The binder covers a patch of the periplasmic mercury ion-binding protein of Pseudomonadota formed by one helix and its neighboring loops. Here valine, isoleucine and leucine side chains lie among a glutamate and several lysines, giving a surface that is partly nonpolar and partly charged.

Target sequence: MNTRLFGFAVLLSSFLFTPVAYSATQTVTLGVPDMYCEVCPITVKKSLVKVPGVSKVNVSLESKEAVVTFDDAKTNVSLLMDATKNAGYPSTVKPPRGK

Starting binder sequence: SFSFNGAVSSSTLRLVARIIARIQEVLRRGKDRAAVLRILQEYEDQLDDEALRVLEEAMRELKARA

Structure prediction before any mutation:
């Protein structure tokens, strides 16, 4: 009798995990206010492209922004901001254009 | 000059000098900031951390003398 109860618990535990793991390509815009020089965008870009899961980085000195495309199964926005901060360029998440 | 007391490789100094010369030429021709950024982007893959530090200082000095 006890084995039937354990069998149900094991099966229910298995159903709590989705059979398909999704990863999604995400895009975030980081504001980088200390990016005041023409060389600064290169340093910011290099700090981000070496983060595992980052596939594209576009940096604009004019808007002081870095647009980062990443795999959300490998990294997240907090780790991206840590990367720019550790390179000397603290960043913040900006809302998408068209607020 | 004694301004570069840290160890900087001669290949880094030559690379930075080449970049600065190209930037000075486009600025002399009245080109905008976008032209400067395009030059820097062209050299991006050749710029290790040492070269970026030297280049940033050289750019600061260039702008201070302008």
């Amino acid at each position: 009798m006890n084995t039937r109860l354990f069998g149900f618990a094991v099966l229910l535990s298995s159903f709590l995990f989705t059979p398909v793991a999704y990863s999604a390509t995400q895009t975030v815009t980081l504001g980088v206010p200390d990016m005041y020089c023409e060389v600064c965008p290169i340093t910011v870009k290099k700090s981000l492209v070496k983060v595992p899961g980052v596939s594209k980085v576009n940096v604009s000195l004019e808007s002081k922004e870095a647009v980062v495309t990443f795999d959300d199964a490998k990294t997240n926005v907090s780790l991206l901001m840590d990367a720019t901060k550790n390179a000397g360029y603290p960043s913040t998440v900006k809302p998408p254009r068209g607020k | 000059s004694f301004s570069f007391n840290g160890a900087v490789s001669s290949s880094t100094l030559r690379l930075v000098a080449r970049i600065i010369a190209r930037i000075q030429e486009v600025l002399r021709r009245g080109k905008d900031r976008a032209a400067v950024l395009r030059i820097l982007q062209e050299y991006e893959d050749q710029l290790d951390d040492e070269a970026l530090r030297v280049l940033e200082e050289a750019m600061r000095e260039l702008k201070a003398r302008a």

All structures are computed, as is every verdict on whether binding rises, falls or holds; nothing is measured. The binder presents its third and fourth helices to the target. Each round applies mutations to the parent, the best design up to that point.

## Round 1: L40N/L55F

On this prediction, L40N/L55F would make binding far weaker. In the parent, Leu40 on helix 3 rests against target Glu38 and Val39, and Leu55 on helix 4 also meets Val39. The variant has no reliable docking arrangement. A polar amide may cover this patch poorly, or the larger ring may crowd it.

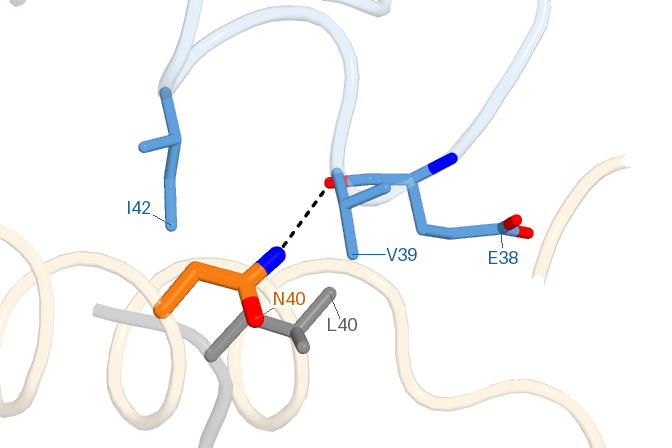
L40N beside Glu38, Val39 and Ile42, with the old side chain gray, the new one orange and target residues blue. The close-ups each come from a single predicted structure, whose polar contacts are dashed; the discussion ignores those that don't recur across predictions.

## Round 2: E44D/E56Y/K63T

With E44D/E56Y/K63T, predicted association is strongly disfavored relative to the parent. The parent's Glu44 and Lys63 form salt bridges with target Lys45 and Glu38, respectively, while Glu56 lies against target Val39. The variant cannot be placed with confidence. Shorter side chains at 44 and 63 may fall short of their partners, although the bulky Tyr56 could also be responsible.

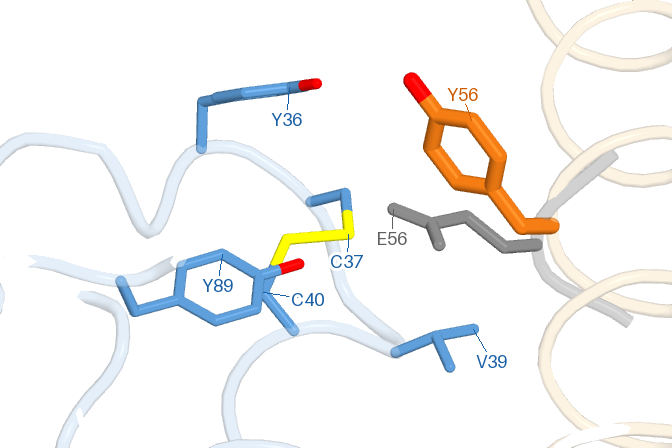
E56Y, overlaid on the parent's pose, near target Tyr36, Val39 and Tyr89.

## Round 3: L37I/L40F/K63H

For the L37I/L40F/K63H variant, computed binding strength grows. Ile37 retains the packing against target Glu38 and Leu61, and Phe40 that against Glu38 and Val39. His63 replaces a salt bridge to Glu38 with a hydrogen bond, and binder Glu56 gains contact with target Tyr89. The phenyl ring plausibly covers more nonpolar surface, but no mutation can be credited alone. All three are carried forward.

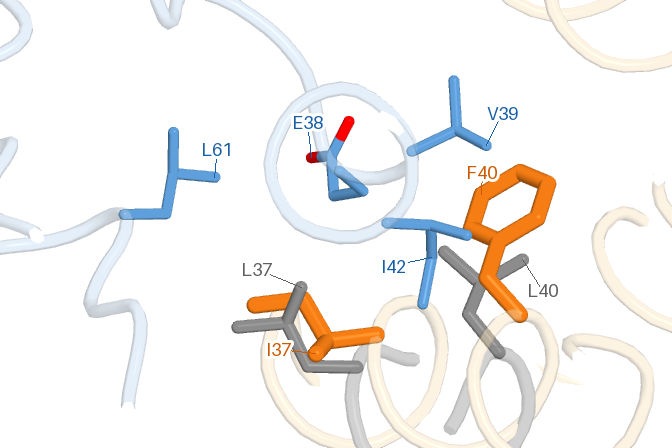
L40F and L37I with target Glu38, Val39, Ile42 and Leu61.

## Round 4: F2P/I37M

Here F2P/I37M is examined, and modelled binding is enhanced. Position 2, on helix 1, has no lasting target contact before or after. Met37 keeps Glu38 and Leu61 as partners, and its flexible chain may fit them more closely, although binder Arg33 loses a hydrogen bond to the backbone of target Tyr36. The contacts do not establish the cause. This variant becomes the parent.

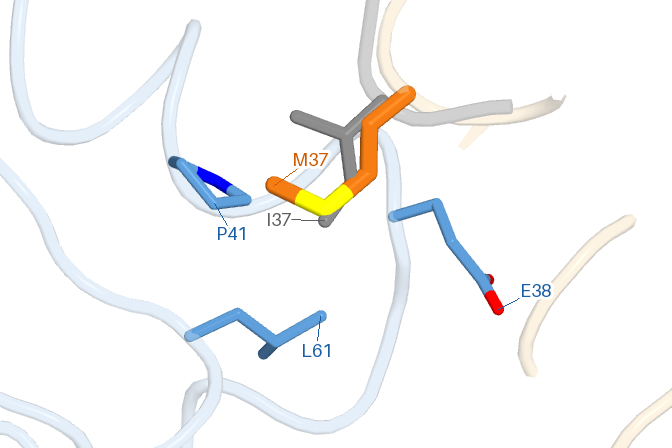
I37M near target Glu38, Pro41 and Leu61.

## Round 5: E56F/R60I

The binder with E56F/R60I is predicted to be a much weaker hit than the parent. In the current parent, Glu56 hydrogen-bonds to target Thr43, Tyr89 and the Tyr36 backbone, besides touching Val39. Arg60, one helical turn along, both leans on and hydrogen-bonds to Tyr36. Neither hydrophobic replacement can supply those bonds, which probably explains why no dependable complex emerges.

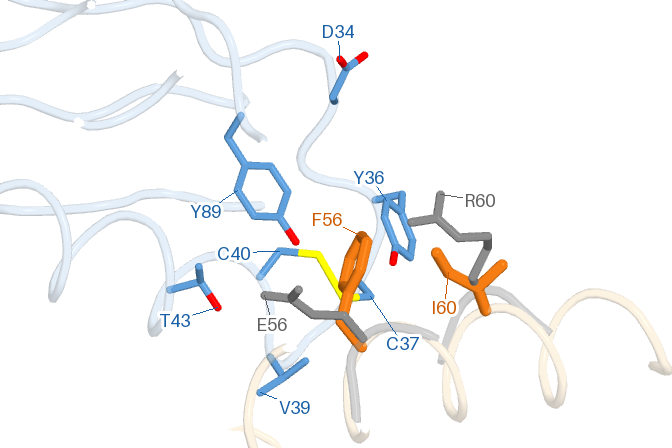
E56F and R60I, overlaid on the parent's pose, near target Tyr36, Thr43 and Tyr89.

## Round 6: A34R/Q41R

In a word, the prediction for A34R/Q41R is neutral. On helix 3, Arg34 only grazes target Glu62, where alanine made no sustained contact, and Arg41 brushes target Ile42 as glutamine did. Both positions appear too peripheral for the added charge to matter, and the parent is retained.

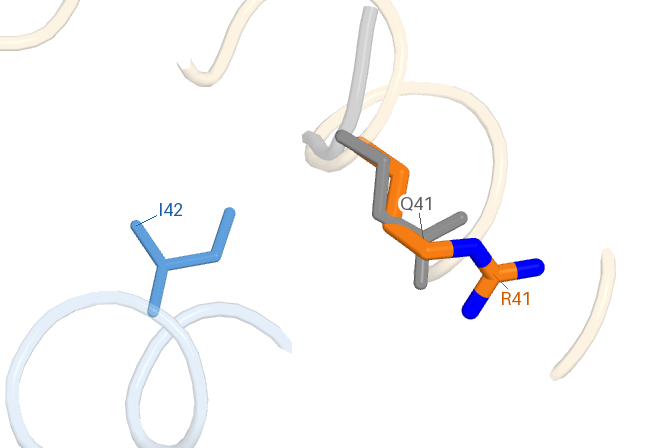
Q41R beside target Ile42.

## Round 7: F40M/M59K

F40M/M59K would, by this prediction, weaken binding greatly. It removes the ring that lies against target Glu38 and Val39 and puts a charge where Met59, on helix 4, touches target Cys37. No credible binding mode is found. Since nonaromatic leucine also served at 40, lysine's charge is a reasonable suspect, though its effect is not isolated.

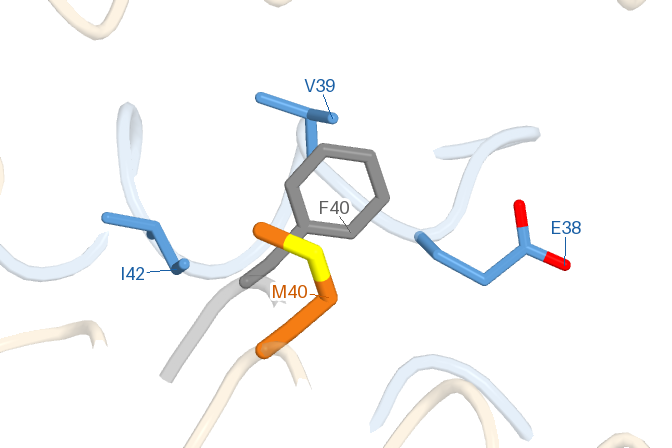
F40M near target Glu38, Val39 and Ile42.

## Round 8: E56D/E57K

For the binder carrying E56D/E57K, computed association is heavily disfavored. Asp56 loses the hydrogen bonds of Glu56 and only skims target Cys37, Val39 and Tyr89. Position 57 makes no persistent contact in either form. Aspartate keeps the charge but is one methylene shorter, suggesting that reach matters at 56.

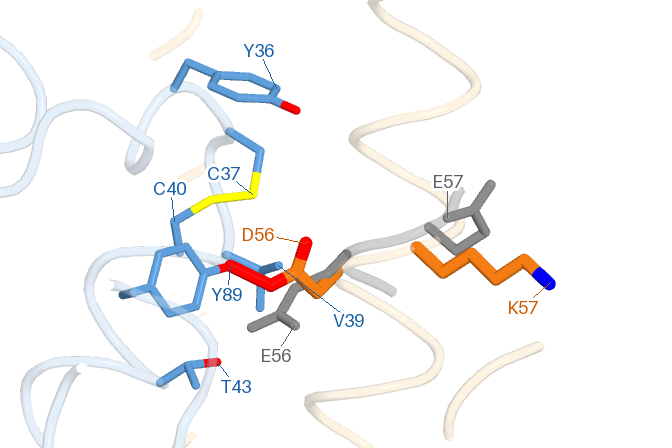
E56D and E57K near target Tyr36, Val39, Thr43 and Tyr89.

## Round 9: M37N/L47M

For the M37N/L47M variant, predicted binding strength shrinks sharply. Asn37 loses target Leu61 and scarcely reaches Glu38. In the binder's loop, Met47 packs against target Ile42 and forms a backbone hydrogen bond with Lys46, both of which leucine merely grazed. The loss of nonpolar coverage at 37 seems to outweigh these additions.

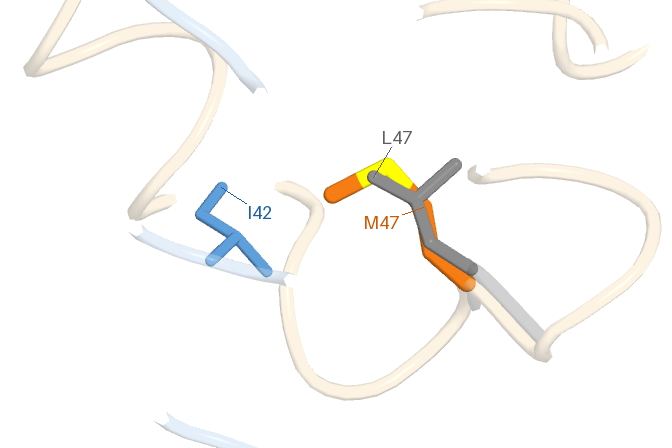
L47M beside target Ile42.

## Round 10: I20M/E25R

The next pair, I20M/E25R, enhances modelled binding. Both positions lie on helix 2 and have no regular contact with the target before or after, so the interface contacts offer no explanation. An indirect effect on helix packing or overall charge is conceivable. Both mutations enter the parent.

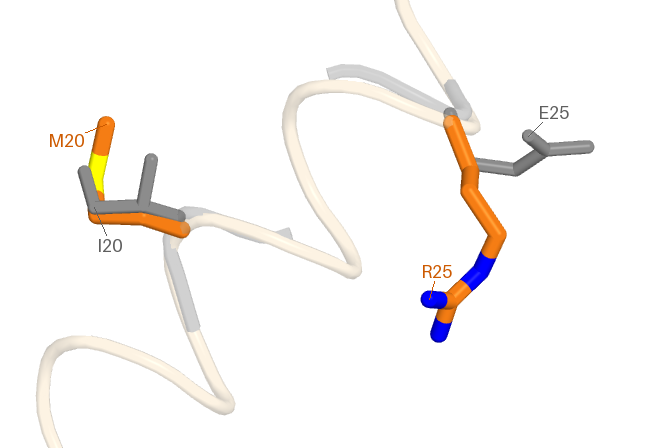
I20M and E25R, with no target residue close enough to be drawn.

## Round 11: A7G/L62I

The binder with A7G/L62I is a comparable hit to the parent in the calculation. Neither position 7 on helix 1 nor position 62 on helix 4 engages the target in either form, consistent with the unchanged prediction. The parent stays.

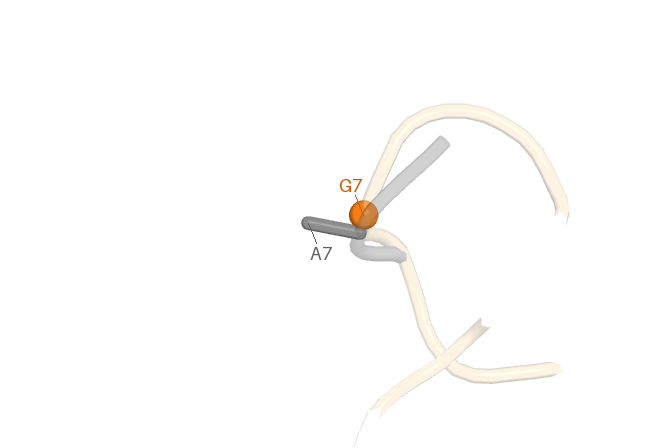
A7G, with no target residue close enough to be drawn.

## Round 12: F40K/E44A

The computed verdict on F40K/E44A is far worse. Lysine brings a charge to the patch where Phe40 meets target Glu38 and Val39. Alanine cannot reproduce Glu44's salt bridge to target Lys45 and offers little to pack against Ile42. Either change could account for the absence of a trustworthy pose.

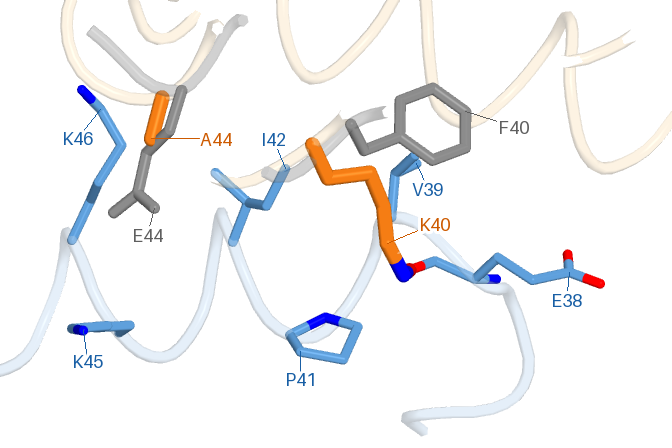
F40K and E44A near target Glu38, Val39, Ile42 and Lys45.

## Round 13: F40Y/L47W

On this prediction, F40Y/L47W would make binding much weaker. Tyrosine adds a hydroxyl to the ring facing target Glu38 and Val39, while tryptophan adds bulk where Leu47 lightly touches target Ile42 and Lys46. The variant has no well-defined placement, perhaps because one or both side chains lack room.

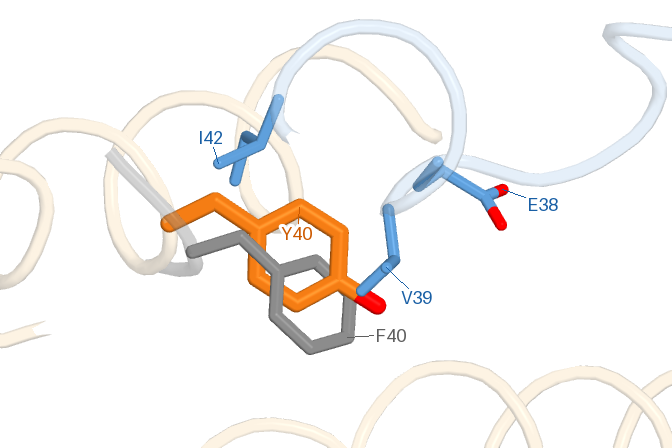
F40Y near target Glu38, Val39 and Ile42.

## Round 14: V8A/L62I

With V8A/L62I, predicted association is on par with the parent. Neither loop position 8 nor position 62 holds a target contact. Elsewhere, binder Leu47 gains a backbone hydrogen bond with target Lys46, and His63 meets target Cys37, without evident benefit. The mutations are not kept.

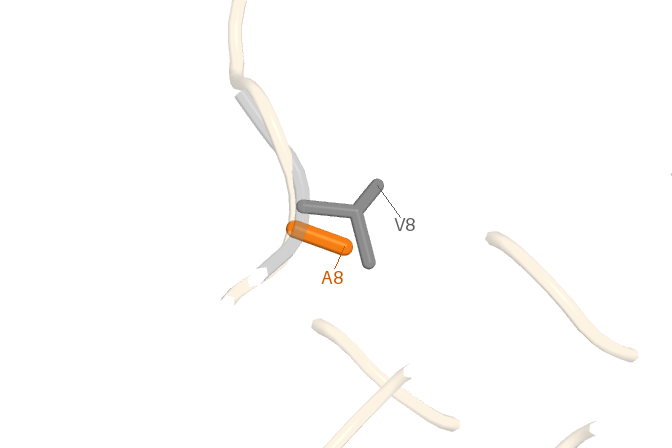
V8A, with no target residue close enough to be drawn.

## Round 15: G6A/S10P/L13R

For the G6A/S10P/L13R variant, modelled binding strength persists. These positions on helices 1 and 2 remain clear of the interface, which probably explains why such different substitutions are tolerated. The parent is unchanged.

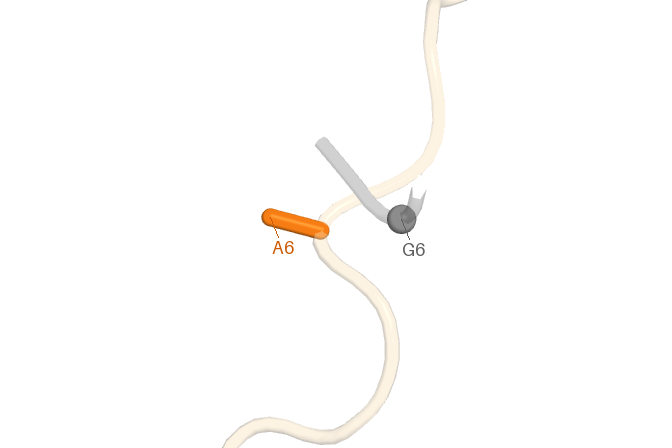
G6A, with no target residue close enough to be drawn.

## Round 16: F40Y/E56N/E57Y

Here F40Y/E56N/E57Y is examined, and predicted binding is greatly diminished. The mutations alter Phe40's contact surface with target Glu38 and Val39, shorten and neutralize the hydrogen-bonding Glu56, and enlarge Glu57, which only brushes target Tyr36. No convincing complex results. Asparagine may lack reach, as aspartate appeared to, but the tyrosines could also contribute.

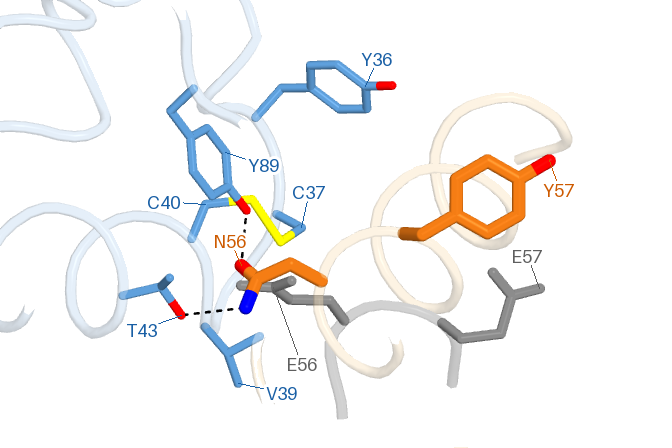
E56N and E57Y near target Tyr36, Val39, Thr43 and Tyr89.

## The resulting design

The best design is that of round 10, carrying F2P/I20M/E25R/L37M/L40F/K63H relative to the start. It is predicted to bind far better than the starting binder, with a confidently modelled interface.

Final binder sequence: SPSFNGAVSSSTLRLVARIMARIQRVLRRGKDRAAVMRIFQEYEDQLDDEALRVLEEAMRELHARA

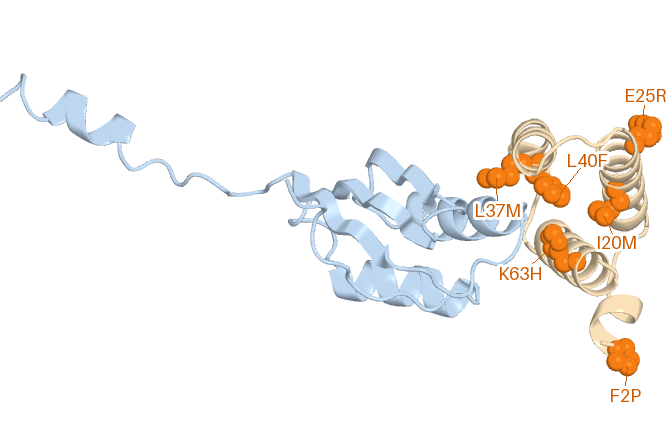
The final complex, with the target pale blue, the binder pale orange and side chains that differ from the start as orange spheres.

The predictions favor nonpolar coverage of target Glu38, Val39 and Leu61, with methionine at binder position 37 and phenylalanine at 40. Binder Val36, Leu52, Leu55 and Met59 extend this packing, which also takes in target Cys37, Ile42 and Thr43. Around it, the favored polar residues are Glu56 for target Tyr36, Thr43 and Tyr89; Arg60 for Tyr36; Glu44 for Lys45; and Arg33 and His63 for Glu38.

The predictions argue against shortening Glu44 or Glu56, placing aromatics at 56, introducing asparagine at 37 or lysine at 59, and exchanging Phe40 for methionine, tyrosine or a strongly polar residue. Each of these was tested alongside other mutations, so the individual preferences remain inferences, resting on the most variants at positions 40 and 56.